Target, bacterial flavodoxin: MIGVIYWSGTGNTQAMAEAIGKGIADAGQEVVVKSVSEISADEAAAFDKLALGCADMGAEQLEEMEFQPFYEALEPKLSGKKVILFGSYGWGGTWLEEWADHVRAAGGEIVADNLPVFGAPDDAALADCEGCGKTLAGA

Starting antibody Fv: VH: EVTLKESGPALVKPTQTLTLTCTFSGFFSGIVIGGVGWIRQPPGKALEWLANILGDDKKYYNPSLKNRLTISKDTSKNQVVLTMTNMDPVDTATYYCARRKLFTLAVWGQGTMVTVSS VL: DIQMTQSPSSLSASVGDRVTITCLASEDIFRRLAWYQQKPGKAPKLLIYAAIVLKSGVPSRFSGSGSGTDYTLTISSLQPEDFATYYCQQSNNDPRTFGGGTKVEIK

Predicted starting complex, target first:
């Protein structure tokens, strides 16, 4: 069972999460796609494979109200897990690279390139999300 | 890019309450103020953290100073405020505000020197 | 609260020397550790995050290592601009406490 867990401000990251979930399902794996408000860190820690998404609304960091507290509780439990990171941004665009450094330091394995998308994902970006979902499923 | 600036009195008398304000510049629509801490440094001495306020409004205080400190935020003014009661000459220090980027304090204000004397 | 014990409190070294500074955490902090450099009259500057990752623009002579409770900052060949005070800080739990600092002086 694979978890796709996201925070989305304008729906752009949600669209990416749904495409990743589709890629995982198309690869024949069971998947849960949930907003961070719908799942606890303890529940997320039960998945061996995770796709984690957080929109960057220009703050150059994780969303502060919901996603940051969720991730801080999850991070100590990432050792041995396979992870991909994704999200949309409107300015900057470097937060996923720094986030991946923290995942690796905690013992998580980043198994596909990070998926930053400027603004609303177009069809090509959604296809890339589906592809990363398939990669996570086979990892 | 968001930047920080501390403001407050340079001189405070013993027993008075210190109020320090951290103001964010470079405002972006939708920024939630969080992950902000106050740190002080007496002349020639180590950094001492004082308080943190998180995006979900959780607050954490240095236990040795806990009953003297209050941290709050006003997102509409792009400000985080620290108050410290019953000031004493040993509280003379440079006071910094800092904001985390992810988990580390990557953005610091310049600091403001506060002298406590009669 | 997580206590950070930093050593040594000061050291003297010559240009070109290898310098090693350690931090011990009172419990596992899962590499949630940063190193800061502070020069007199200035705010601290972030050097290393996630225990091992160099911040962009930091010279490659700086490196971080460690896991669990034991962490190390190394300067492989000390330069004149590196004399400063260095602090570690854990970010595993709030409050995000600092080590006591290490003053590096050039002989």
């Amino acid at each position: 069972m694979i978890g796709v867990i996201y925070w989305s401000g304008t729906g752009n990251t949600q669209a990416m999460a749904e495409a990743i979930g589709k890629g995982i399902a198309d690869a024949g794996q069971e998947v849960v796609v949930k907003s961070v408000s719908e799942i606890s860190a303890d529940e997320a820690a039960a998945f061996d494979k995770l796709a984690l998404g957080c929109a960057d609304m220009g703050a150059e960091q994780l969303e502060e109200m919901e996603f940051q507290p969720f991730y801080e509780a999850l991070e100590p439990k990432l050792s041995g897990k396979k992870v991909i990171l994704f999200g949309s941004y409107g300015w900057g665009g470097t937060w996923l690279e720094e986030w991946a450094d923290h995942v690796r330091a905690a013992g998580g394995e980043i198994v596909a390139d990070n998926l930053p998308v400027f603004g609303a994902p177009d069809d090509a970006a959604l296809a890339d999300c589906e592809g990363c979902g398939k990669t996570l499923a086979g990892a | 890019e968001v930047t920080l600036k501390e403001s407050g009195p340079a001189l405070v008398k013993p027993t008075q309450t210190l109020t320090l304000t951290c103001t964010f510049s470079g405002f972006f629509s939708g920024i939630v103020i969080g992950g902000v801490g106050w740190i002080r440094q007496p002349p020639g001495k180590a950094l001492e953290w004082l308080a943190n306020i998180l995006g979900d409004d959780k607050k954490y205080y240095n236990p040795s100073l806990k009953n003297r400190l209050t941290i709050s935020k006003d997102t509409s003014k792009n400000q985080v405020v620290l108050t410290m009661t019953n000031m004493d000459p040993v509280d003379t220090a440079t006071y910094y505000c800092a904001r985390r980027k992810l988990f580390t304090l990557a953005v610091w204000g310049q600091g403001t020197m506060v002298t406590v004397s009669s | 609260d997580i206590q950070m014990t930093q050593s040594p409190s000061s050291l003297s070294a010559s240009v070109g020397d290898r310098v090693t500074i350690t931090c011990l955490a009172s419990e596992d902090i899962f590499r949630r550790l940063a190193w800061y450099q502070q020069k007199p009259g200035k705010a601290p500057k972030l050097l290393i995050y996630a225990a091992i990752v160099l911040k962009s623009g930091v010279p490659s002579r700086f490196s971080g290592s460690g896991s669990g409770t034991d962490y190390t900052l190394t300067i492989s060949s000390l330069q004149p601009e590196d004399f400063a005070t260095y602090y570690c800080q854990q970010s595993n739990n709030d409050p995000r406490t600092f080590g006591g600092g290490t003053k590096v002086e050039i002989k």

The site was a largely acidic surface formed by the target loop from M57 to M65, nearby W91, and the helical stretches Q68 to E75 and T94 to A105. In the starting design, VH K101 paired with E60 and E98, VL R32 with E75, and both VH R100 and VL R96 with E72. Antibody residues are marked VH or VL, unmarked residues are the target's, and numbering is sequential along each chain. All structures and binding outcomes were computed, not measured. Each mutant was compared with the reference, the best design up to that point.

For the VL N92R mutant, predicted binding was worse. The asparagine, in CDR-L3, had made no consistent contact, and the mutant could not be placed reliably on the target, leaving the cause unclear.

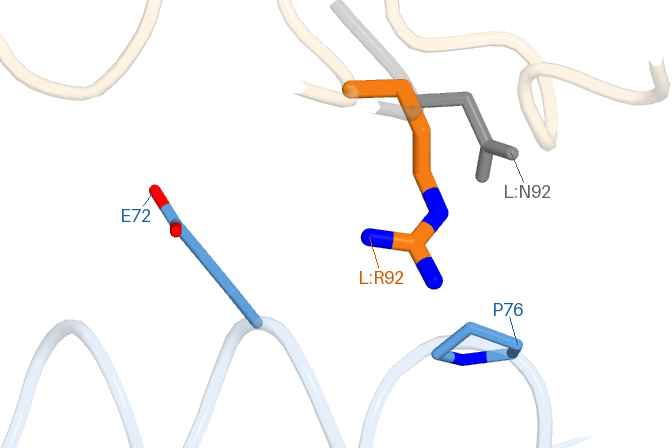
VL N92R near E72 and P76, with the old side chain gray, the new one orange and target residues blue. In every panel, a dashed line is a polar contact in that particular model; some don't hold up in repeat predictions, and the text doesn't count them.

All told, VH D56S + VL N92R was predicted to bind more weakly. The CDR-H2 aspartate had only grazed E64, M65 and P69, and the pair gave no dependable model to interpret.

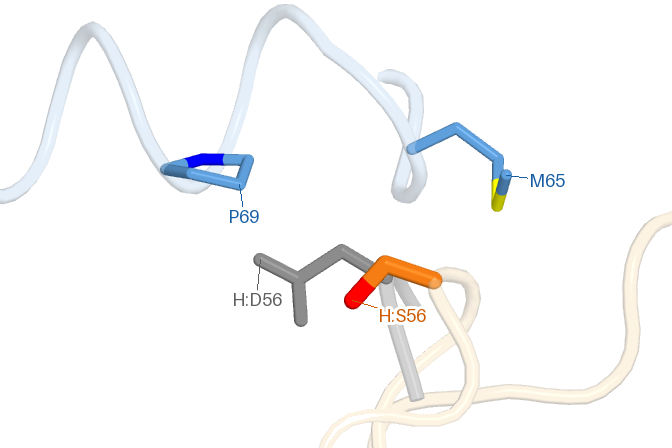
VH D56S near M65 and P69.

With VL N92R + VL R96Y, predicted binding rose sharply, and this mutant became the reference. VL R92 hydrogen-bonded to the E72 backbone, while VL Y96 gave up the E72 salt bridge and only brushed Q68. Elsewhere, the VH G55 backbone bonded to E64 and VH F103 met L62, while VH R100 lost its E64 salt bridge. Since VL N92R alone had ranked worse, the tyrosine mattered in this pairing, perhaps by avoiding two nearby arginines in CDR-L3. It was not tested alone.

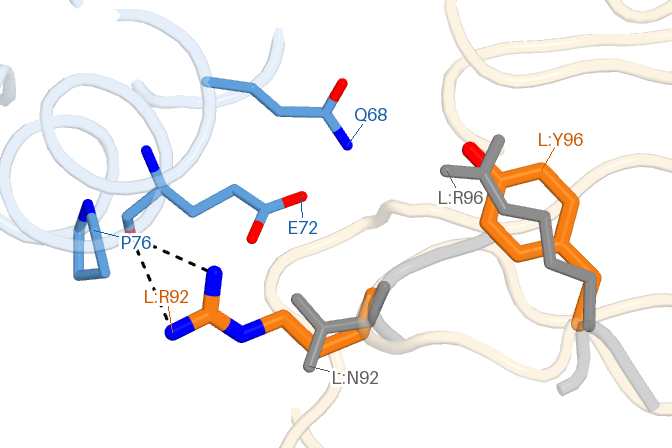
VL N92R + VL R96Y with Q68, E72 and P76.

For VH R100V, modelled binding was far worse. This CDR-H3 arginine had only skimmed A59, Q61 and Q68 in the reference, too little to explain why the mutant lacked a reliable bound position.

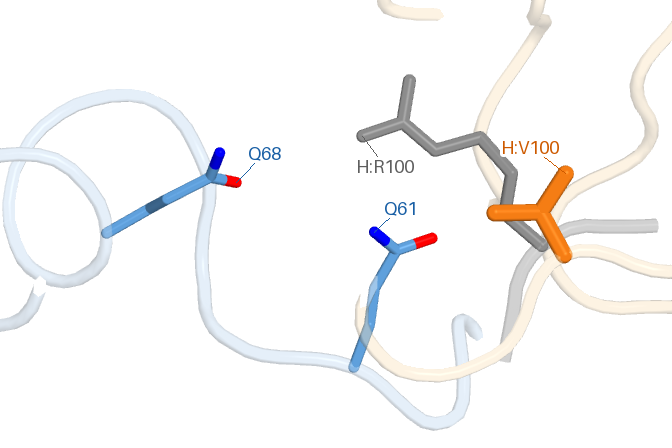
VH R100V with Q61 and Q68.

Overall, VL Y49Q was predicted to bind much more weakly. The framework tyrosine had lain against E98 and D101 and hydrogen-bonded to D101, whereas the mutant gave no credible complex. Glutamine can also form hydrogen bonds, but probably could not replace the ring's reach and flat packing surface.

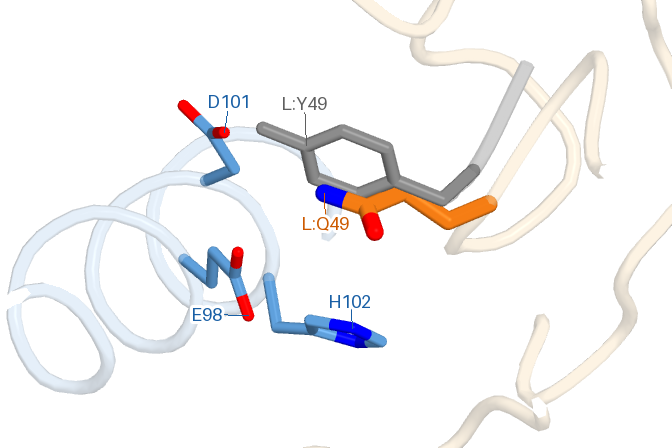
VL Y49Q with E98, D101 and H102.

With VH R100T, computed binding fell steeply. Like valine, threonine left the complex poorly defined. Both are short, branched and uncharged, so the lightly contacting arginine may have mattered through loop shape or longer-range attraction to the acidic site.

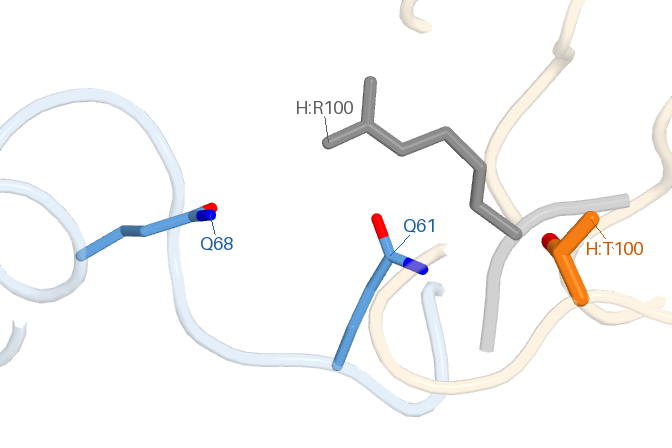
VH R100T with Q61 and Q68.

For VH G34F, the predicted interface was weaker. The CDR-H1 glycine had scarcely reached Q61. Phenylalanine hydrogen-bonded through its backbone to E64, and VH L102 met H102, but the VH G55 bond to E64 and VH F103 packing against L62 disappeared. The added bulk may have shifted the neighboring loops.

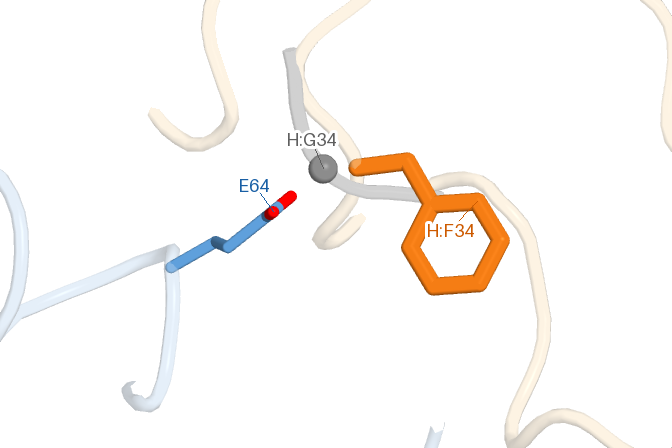
VH G34F with E64.

On balance, VH I31V was expected to bind more weakly. Isoleucine in CDR-H1 had rested against W91, while the shorter valine met G58 instead. VH R100 and VH F103 gained contacts with E72, apparently too little to offset this exchange and the loss of packing at E98 and L62.

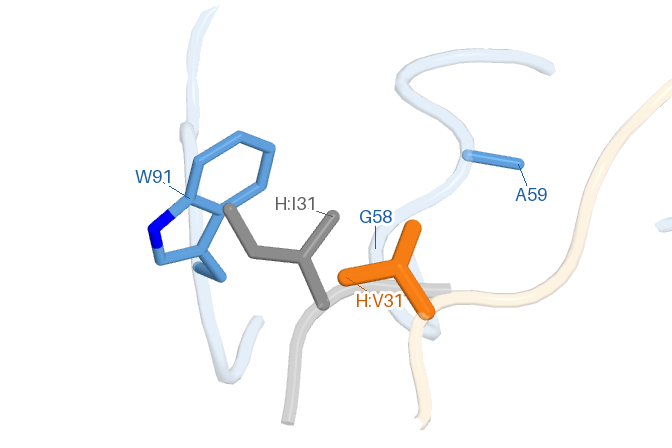
VH I31V with G58, A59 and W91.

With VH K101Y, predicted binding dropped sharply. The CDR-H3 lysine had packed against and formed salt bridges with E60 and E98, and hydrogen-bonded to T94. The mutant had no convincing placement, plausibly because a bulky, neutral ring could not compensate the two carboxylates.

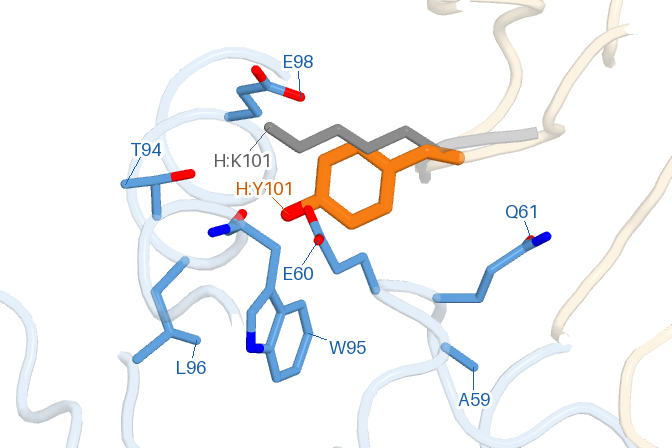
VH K101Y with surrounding residues including E60, T94 and E98.

For VH D56S, modelled binding was far better, and the substitution joined the reference. Aspartate had held a negative charge near E64. Serine kept the backbone hydrogen bond to that glutamate and added a side-chain bond and packing. VH V32 also settled against G58 and A59, although VH K101 lost its E60 salt bridge. Relief of repulsion probably contributed. The same substitution had not rescued VL N92R in the starting design, where the aspartate hardly engaged E64.

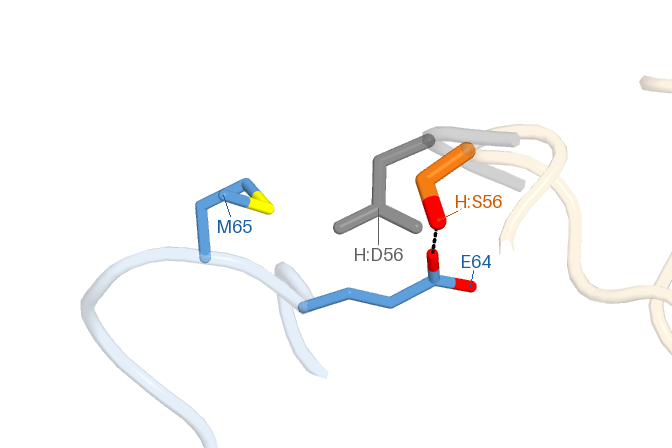
VH D56S with E64 and M65.

All told, VL R92Y was predicted to bind much more weakly. Arginine had held E72 by a salt bridge and a hydrogen bond to its backbone, whereas tyrosine merely grazed P76. VL R32 also lost its E72 salt bridge, suggesting that charge pairing here outweighed the new contact between VH F28 and W91.

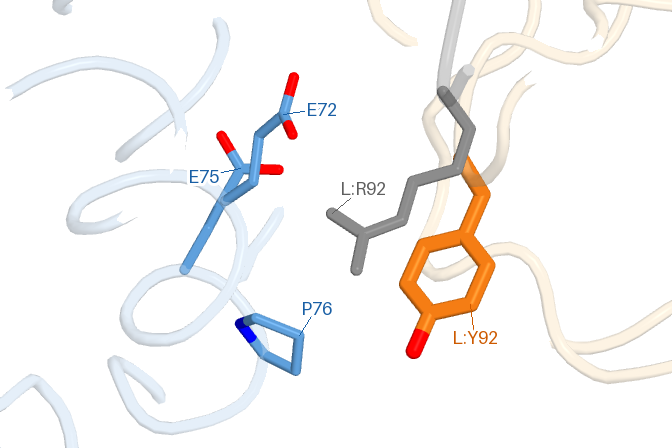
VL R92Y with E72, E75 and P76.

With VH G35V, computed binding went up, making this mutant the reference. Valine in CDR-H1 packed against Q61, which glycine had hardly reached. In CDR-H3, VH R99 gained a hydrogen bond to the G58 backbone, and VH L102 bonded through its backbone to Q61 and met W95. The small side chain may have filled a gap and steadied that loop.

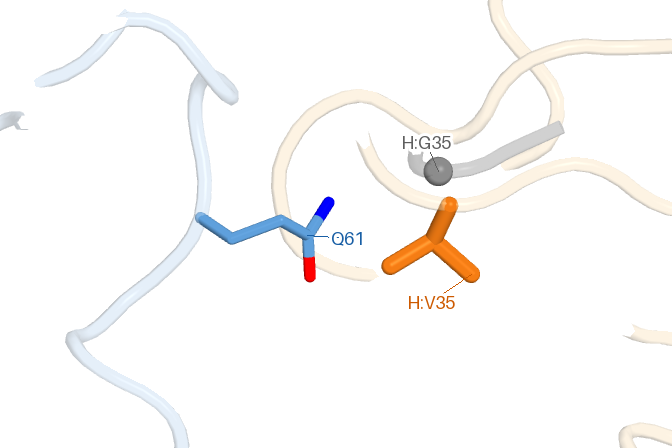
VH G35V with Q61.

For VL R92Y on this updated reference, predicted binding was again worse. Both VL R92 and VL R32 lost their links to E72, and the tyrosine only brushed P76. Added packing of VH F103 against Y71 and VL R32 against E75 evidently did not compensate.

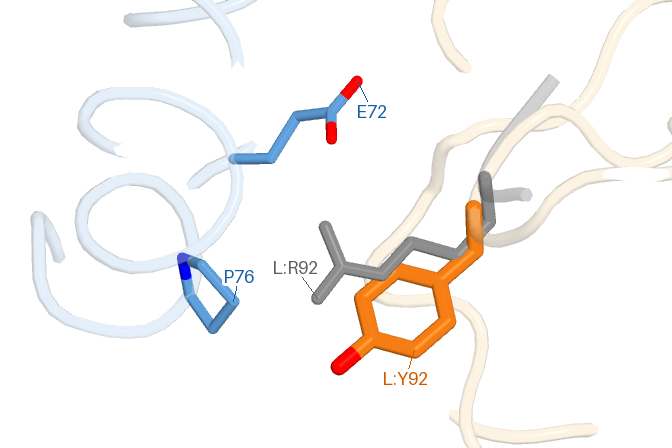
VL R92Y with E72 and P76.

Overall, VH S56Y + VH F103H was expected to bind far more weakly. Serine had hydrogen-bonded to E64, and the CDR-H3 phenylalanine had lain against L62 and H102. No trustworthy complex emerged, and the loss could not be assigned to either substitution.

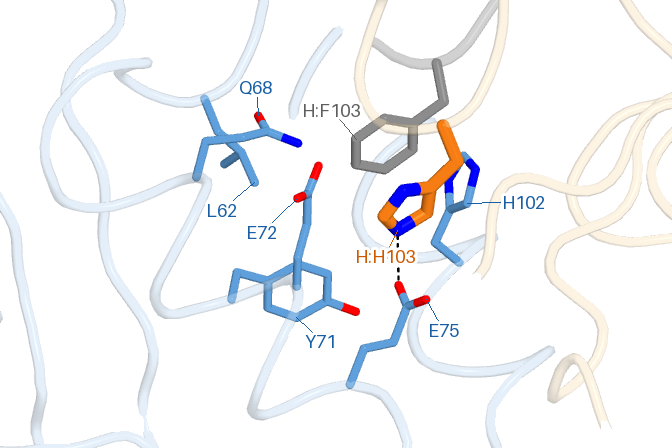
VH F103H with surrounding residues including L62, Y71 and H102.

With VH F103T, predicted binding stayed about level, and the reference was kept. Threonine left L62 but retained packing against H102 and added a hydrogen bond to it, while VL I52 met A105. These gains may have balanced the loss of VH L102 packing against L62 and W95 and of the VL R92 salt bridge.

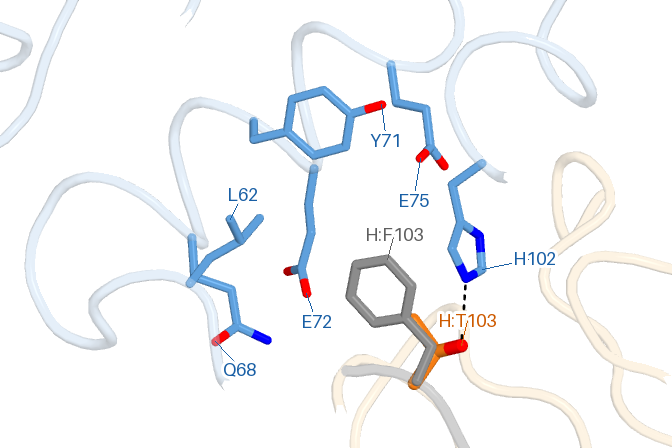
VH F103T with surrounding residues including L62, Y71 and H102.

For VH G34A, modelled binding was worse. Glycine had lightly touched A59, and alanine made no consistent contact. VH I33 replaced VH V32 against G58 and A59, at the cost of a hydrogen bond between the two backbones. As phenylalanine had also ranked lower, this position probably benefited from glycine's small size or flexibility.

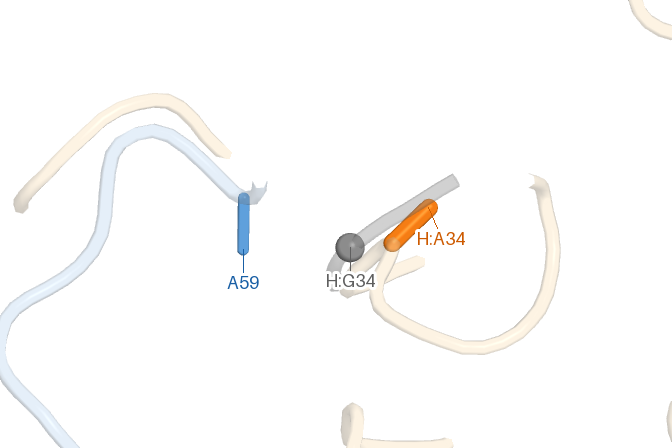
VH G34A with A59.

The best design carried VH G35V + VH D56S + VL N92R + VL R96Y. Its interface was modelled with confidence, and its predicted binding far exceeded that of the start.

Final sequence: VH: EVTLKESGPALVKPTQTLTLTCTFSGFFSGIVIGVVGWIRQPPGKALEWLANILGSDKKYYNPSLKNRLTISKDTSKNQVVLTMTNMDPVDTATYYCARRKLFTLAVWGQGTMVTVSS VL: DIQMTQSPSSLSASVGDRVTITCLASEDIFRRLAWYQQKPGKAPKLLIYAAIVLKSGVPSRFSGSGSGTDYTLTISSLQPEDFATYYCQQSRNDPYTFGGGTKVEIK

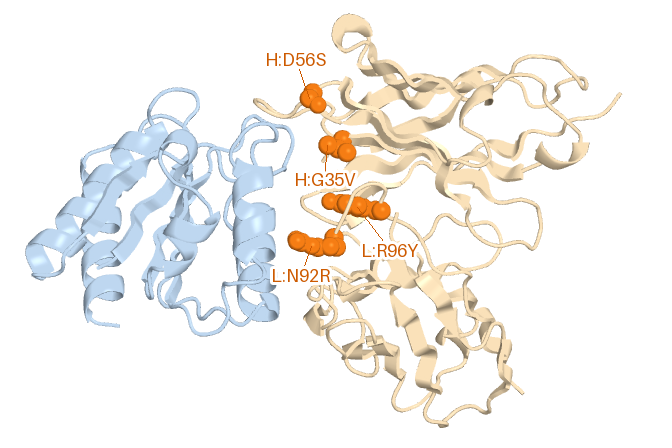
The final complex, with the target pale blue, the antibody pale orange and side chains differing from the start as orange spheres.

The predictions favored a binder that met this target's acidic residues with well-placed positive charges: VH K101 at E98, VH R99 at E60, VL R92 at E72, and VL R32 at E72 and E75. Arginine at VL 92 was favored only alongside tyrosine at VL 96. Near E64, VH 56 did best as a small, neutral hydrogen-bonding residue. Packing favored isoleucine at VH 31 against W91, valine at VH 35 against Q61, and tyrosine at VL 49 against E98 and D101. VH L102, never varied, supplied a hydrophobic contact with L62, W95 and W99, while VH 103 accepted either phenylalanine or threonine. The predictions disfavored a negative charge beside E64, tyrosine in place of VH K101 or VL R92, glutamine at VL 49, short branched residues at VH 100, and an added side chain at VH G34.